# Designing a minibinder for a Bacillales spore coat protein

The target is a spore coat protein from Bacillales, possibly a single domain of it.

Target sequence: MLLPSTDTGLLTSHLEAHDGLISTVKMHLKEVENPFLHHLLSVKLKTMQSHVSVMLEMIDPDKNDFSEVPPLEELSNSTSSEEKKQKAATEMEIHLALQAKATTQSMAMDNFISALKMKNPEVKTAHVEMALQQMQLLKEVTTFLKENEAEVTPFSNPDEQRKVLEHFRHMRRE

Starting minibinder: GRRRRRRRRGGFTEEELQELQDLFNEKAADYNQKYQQLLAQPDSPERQKQLDDLNATFRDDSSSFQAFMADARAELQ

A model of the two together, with the target as the first chain:
Amino acid sequence: MLLPSTDTGLLTSHLEAHDGLISTVKMHLKEVENPFLHHLLSVKLKTMQSHVSVMLEMIDPDKNDFSEVPPLEELSNSTSSEEKKQKAATEMEIHLALQAKATTQSMAMDNFISALKMKNPEVKTAHVEMALQQMQLLKEVTTFLKENEAEVTPFSNPDEQRKVLEHFRHMRRE
Amino acid sequence: GRRRRRRRRGGFTEEELQELQDLFNEKAADYNQKYQQLLAQPDSPERQKQLDDLNATFRDDSSSFQAFMADARAELQ
């Protein structure tokens, strides 16, 4: 089907963002050993991949329709949370979860904005569903952080701060 | 002095939030249609599981949407 130019432009922007974020989450999954965080990031990855699949159908001019957004994979918080909590999250894993929280929130907001700006009614409604799935992931990442961050200090570590300082010190040299 | 604002902070006007509410109401109508289609089928354990899954999904969607709307309205002030 042919789309309004606005809708094609917004879909292109979403696809570009998903390309980068999918690569990032794949990288993070290689470093995560906490089983609860690993599952959350795996569901986030599969969710982004499912949204890409639906968006590719939307933009295909030779298709007359696109698939409904698939249901979000079950996050299983209540049934397996006791077993997953046996392994405390590392400081690095907490930072990865904070990044996942920020990116999931940003993607939810971007999807709501697209639902407002897009013209095709079915594409608009699909972006509301995509936004709501991101909101559900956001809730679960936030719950993970609360369960692992109840008394955690929000300070970064000196090595991270030192790396940032050294990388950008050149801007103050003169 | 009055400083120039680039774009409203928080991202959404009341008109935009109303449009999002209307879109969510379309999802609610679709949910109700799917629910009624399942009720028209013979009672079975499979039908009951599908009804339970549909209700859980819509409840989660509704909760997430209301949380988003509450946050977005608080930013409007």

Nothing here comes from a binding experiment; every structure and effect is a prediction.

## Around target F112 and L116

Is predicted binding enhanced by the binder mutant E16→N/L20→V/F24→M? No, it is greatly diminished. In the starting design, E16 rests on target L116, L20 on target F112 and L116, and F24 on target L132. The mutant cannot be placed reliably. All three side chains shrink, which may loosen the fit, but their effects cannot be separated.

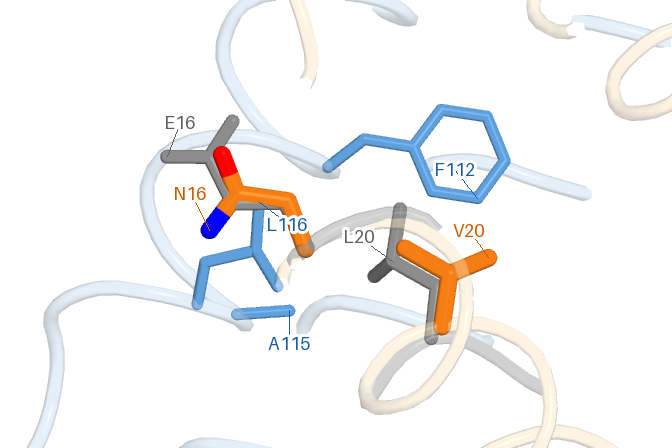
L20→V and E16→N overlaid on the earlier pose near target F112, A115 and L116, with old side chains gray, new ones orange and target residues blue. Each close-up shows one of several predicted models, with close polar atoms joined by dashes; the text counts only contacts that most of the models share.

Would swapping the starting design for G10→A/L20→Y/L23→I improve our hit? No, a major setback is predicted. Binder G10 only grazes target M109, whereas L23 nestles against target A115, K124 and V128. No dependable pose emerges. A bulky tyrosine or an isoleucine, branched close to the backbone, may fit poorly where leucine sits.

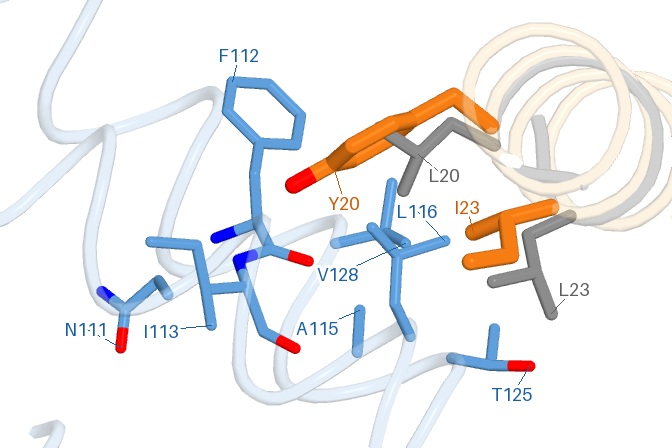
L20→Y and L23→I overlaid on the earlier pose near target F112, A115, L116 and V128.

How would L20→I/D60→Q/S64→N change the binder's engagement with the target? It weakens modelled engagement sharply. On binder helix 2, D60 brushes target Q136, and S64 brushes target L132, M135 and Q136. The mutant's placement is uncertain. Isoleucine keeps leucine's size and greasiness, so shape may matter at position 20, though either helix 2 replacement could be responsible.

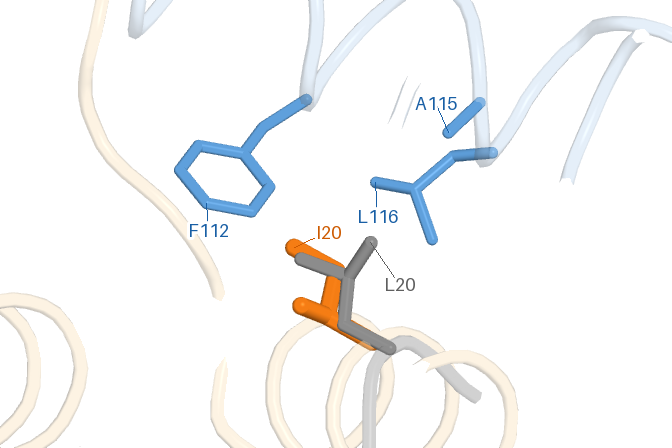
L20→I beside target F112, A115 and L116.

What is the expected affinity change for F12→L/E19→T? A large decrease. Binder F12, in the loop before helix 1, covers target M109, F112, I113 and L116, while E19 touches target L116 and forms a salt bridge with target K124. The mutant sits differently, with L12 on target V128 and T19 on target L132 and M135. Losing both a broad ring and a charge pair plausibly unseats it.

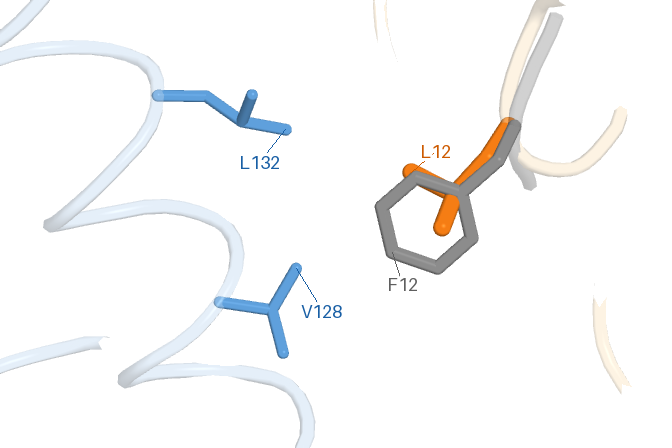
F12→L near target V128 and L132, with the old binder overlaid on the new pose.

Is predicted binding enhanced by F12→Y/E16→L/F68→L? No, it falls steeply. Binder F68 reaches from helix 2 to target M109 and F112, the same nonpolar patch that F12 uses. The mutant has no trustworthy pose. One ring gains a polar hydroxyl and the other disappears, either of which could disturb that patch, and a role for L16 cannot be excluded.

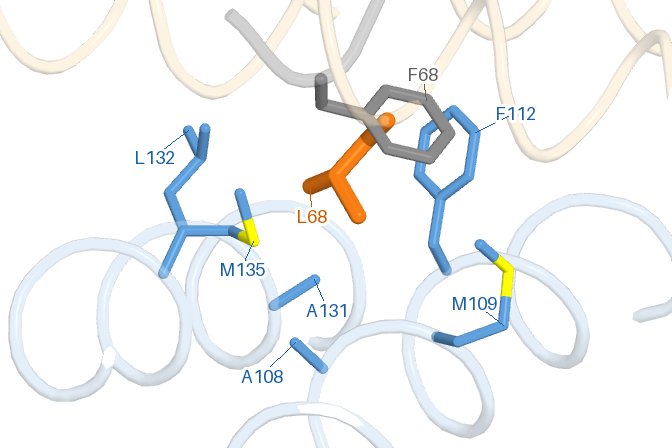
F68→L near target M109, F112, L132 and M135.

Would trading the starting design for L20→W/K27→N improve our hit? No, it is predicted to be much worse. Binder K27 lies against target V128 and pairs with the opposite charge of target E129. No convincing complex forms in the model. Tryptophan may crowd the space beside target F112 and L116, while asparagine is short and uncharged.

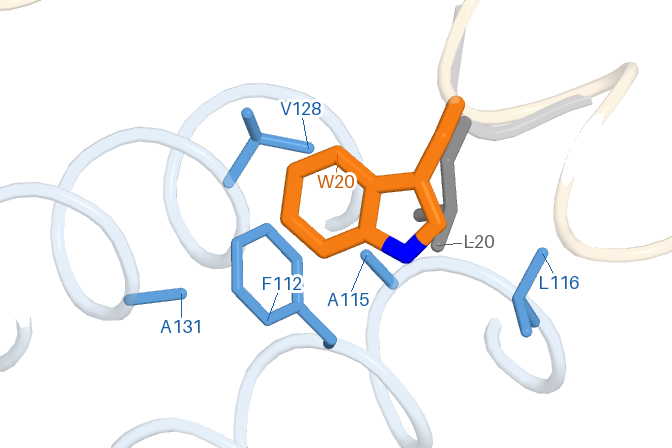
L20→W overlaid on the earlier pose near target F112, A115, L116 and V128.

## Helix 2 and target Q136

How would D60→W alone change engagement? It greatly weakens predicted engagement. The binder's aspartate only skims target Q136, yet with tryptophan the binder finds no reliable position. So faint a contact does not explain so large a loss.

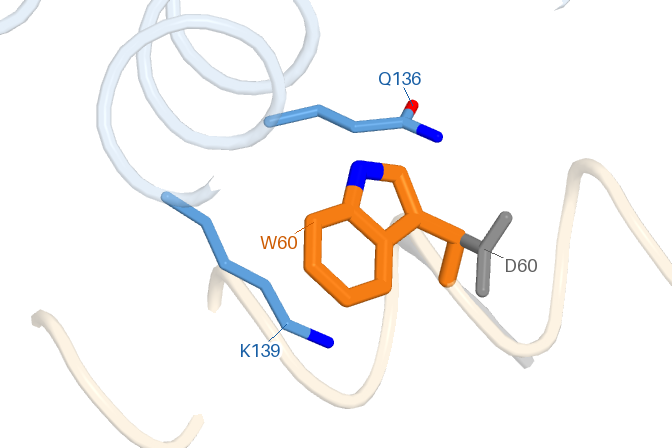
D60→W overlaid on the earlier pose beside target Q136 and K139.

What is the expected affinity change for D60→H/F68→I? A steep drop. The mutant gives up the ring that meets target M109 and F112, and its pose is unresolved. Blaming that ring is tempting, but changing binder D60 alone has already proved costly.

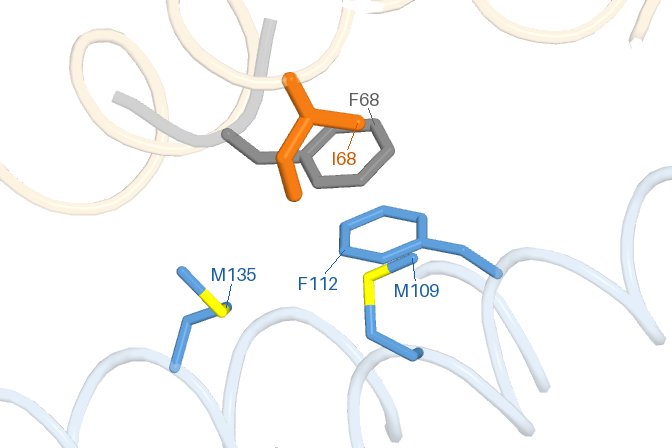
F68→I beside target M109, F112 and M135.

Is predicted binding enhanced by S64→V? Yes, it is. Serine makes only glancing contact with target L132, M135 and Q136, whereas valine settles against M135 and Q136. A compact nonpolar side chain probably fills this spot better, particularly beside methionine. The gain comes even though binder F12 loses touch with target M109, and binder K27 with target V128. This mutant becomes the working design.

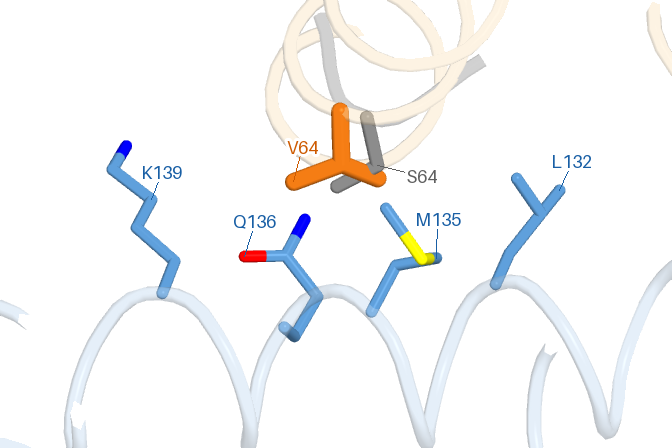
S64→V among target L132, M135, Q136 and K139.

## Helix 1 and the loop before it

Would adding L23→D to the working design improve our hit? No, the prediction is a severe setback. Leucine contacts target A115, K124 and V128, while the aspartate mutant cannot be placed with confidence. The nearby lysine might seem to invite an acid, but burying a charge against alanine and valine probably costs more than any pairing returns.

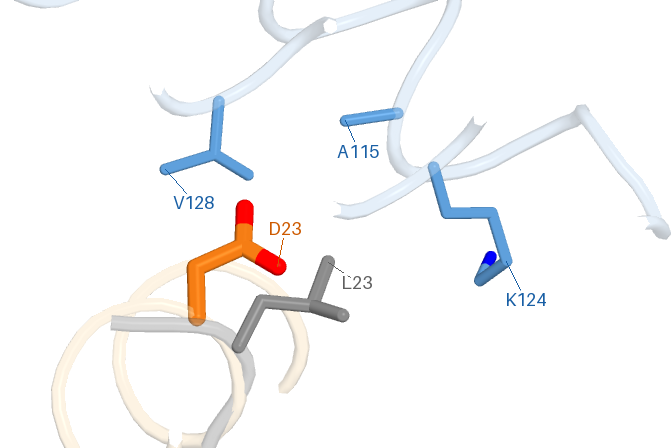
L23→D overlaid on the earlier pose near target A115, K124 and V128.

How would F12→Q change engagement? It weakens modelled engagement considerably. In the working design, the ring lies on target I113 and L116. The mutant adopts another pose, with glutamine just brushing target V128. This single replacement suggests that the phenylalanine helps hold the binder in place.

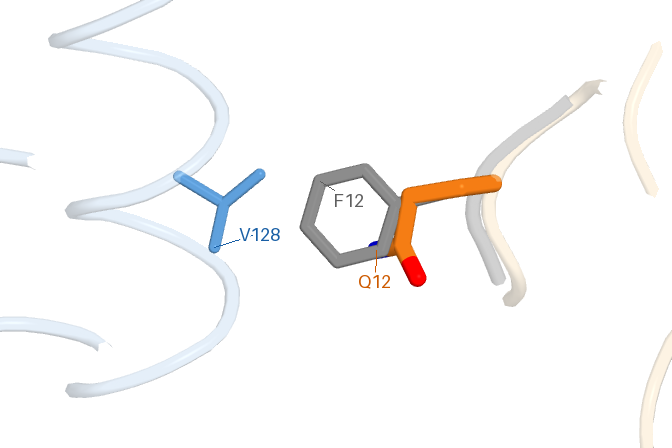
F12→Q near target V128, with the old binder overlaid on the new pose.

What is the expected affinity change for L20→R? A large decrease. A long, charged side chain replaces the leucine against target F112 and L116, and no credible pose remains. That nonpolar surface probably accommodates charge poorly. Valine, isoleucine, tyrosine and tryptophan also fare badly here, though only arginine is tested alone.

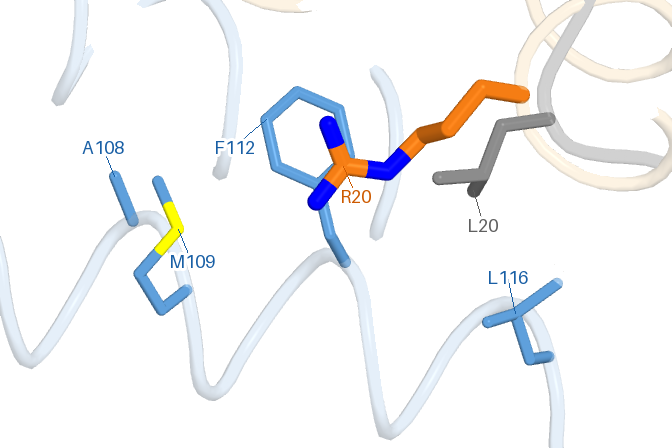
L20→R overlaid on the earlier pose near target A108, M109, F112 and L116.

## Along the target helix from T125 to K139

Is predicted binding enhanced by R7→G/E26→Q/D61→Y? Yes, it is enhanced. Binder position 7 has no lasting target contact before or after, while Q26 rests on target T125, which the glutamate only grazed. D61 touches target L132 and, in the starting model, sits near the like charge of target E129. Y61 spreads across target E129, L132, Q133 and Q136, hydrogen bonding to E129 and Q133.

Binder Y31 also gains a hydrogen bond to target E129, while binder K27 loses a contact with target L132. Tyrosine's broad ring and hydroxyl seem suited to this partly polar surface, but no mutant isolates their contribution. All three replacements join the working design.

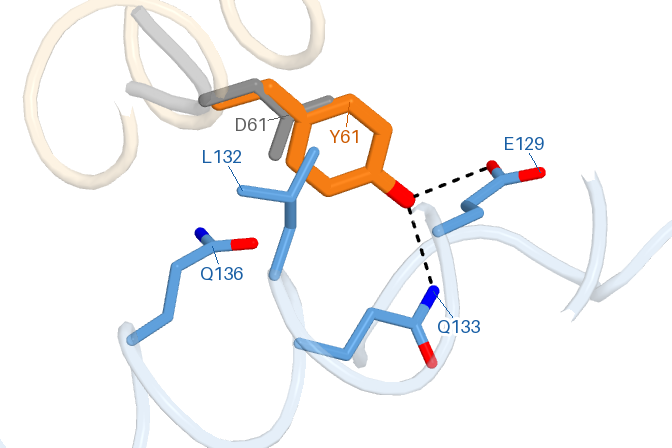
D61→Y beside target E129, L132, Q133 and Q136.

Would switching to V64→F/F65→Y improve our hit? No, a serious setback is expected. Binder V64 now meets target L132, M135 and Q136, and F65 also leans on L132. The mutant has no settled placement. Phenylalanine may overfill valine's spot, or the new hydroxyl may sit badly beside the target's leucine.

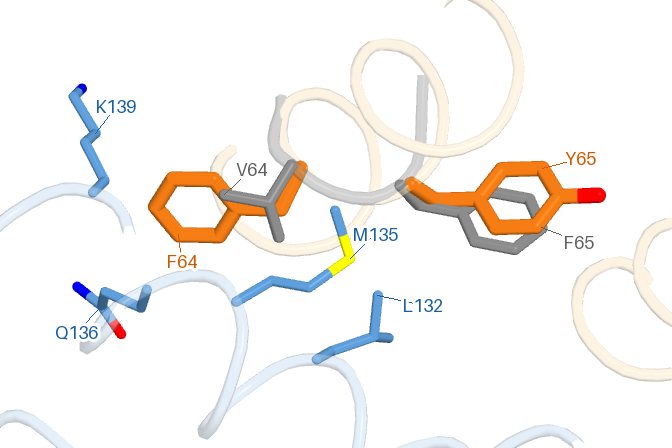
V64→F and F65→Y near target L132, M135, Q136 and K139.

How would E16→H/S63→D/V64→A change engagement? It weakens predicted engagement substantially. Binder H16 keeps the contact with target L116. S63 grazes target K139, but D63 makes no steady contact despite its complementary charge. A64 loses target L132 and only skims M135 and Q136, much as serine did. Too little bulk at position 64 is a plausible cause, though the other replacements may contribute.

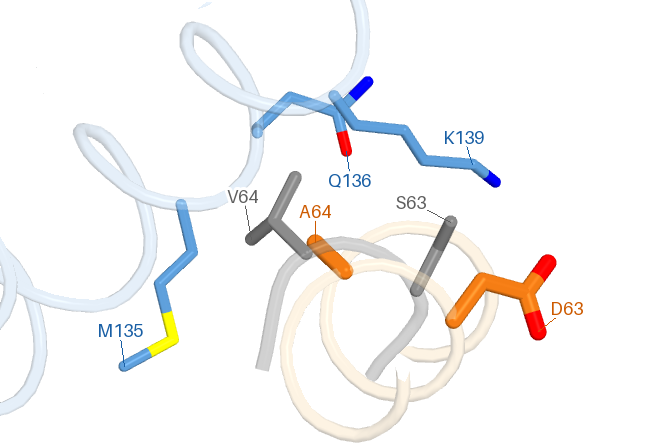
V64→A and S63→D near target M135, Q136 and K139, with the old binder overlaid on the new pose.

What is the expected affinity change for R4→S/K27→I? An increase. Binder position 4 makes no steady target contact with either residue. K27 touches target E129 and forms a salt bridge with it; I27 gives up the bridge, keeps the contact and adds target V128. Nonpolar contact may be worth more here than the charge pair, although the loop replacement could also matter. Both are kept.

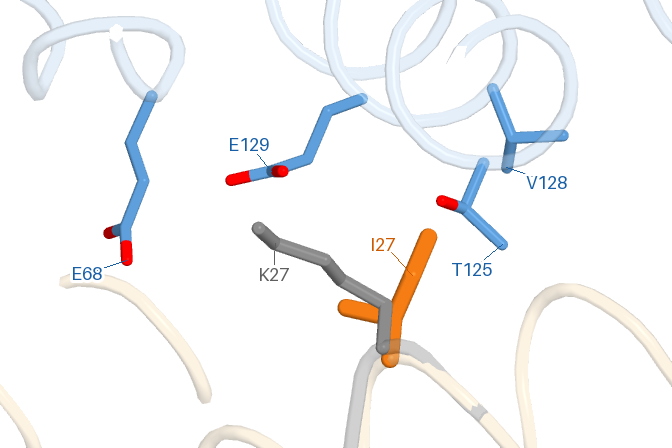
K27→I near target E68, T125, V128 and E129.

## What the target wants

The best design overall carries R4→S/R7→G/E26→Q/K27→I/D61→Y/S64→V. It is predicted to be far better than the start, and its interface is modelled with confidence.

Final sequence: GRRSRRGRRGGFTEEELQELQDLFNQIAADYNQKYQQLLAQPDSPERQKQLDDLNATFRDYSSVFQAFMADARAELQ

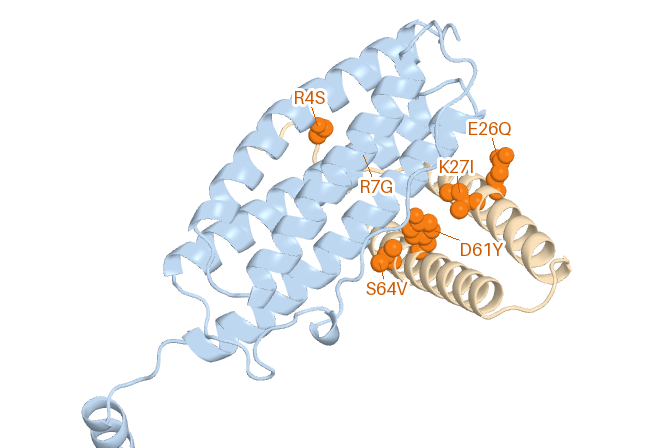
The final complex, with the target pale blue, the binder pale orange and side chains that differ from the start as orange spheres.

The predictions favor a nonpolar core. Binder F12, L20 and F68 cover the patch formed by target M109, F112, I113 and L116. Binder L23 meets target A115 and V128, while binder F24 and F65 flank target L132. Single replacements support F12, L20 and L23 most directly. Position 64 does best with valine, a compact nonpolar side chain against target M135 and Q136.

Around that core, the favored design puts Q26 on target T125, I27 on target V128 and E129, and Y61 across target E129, L132, Q133 and Q136, though each arrives with other replacements. Binder Y31 and Y61 supply hydrogen bonds, and salt bridges join binder E19 to target K124 and binder K34 to target E68.

The predictions argue against charge at binder positions 20 and 23, glutamine at 12 and tryptophan at 60. Less directly, they discourage reshaping the core leucines and phenylalanines, replacing D60 at all, or making position 64 much larger or smaller than valine.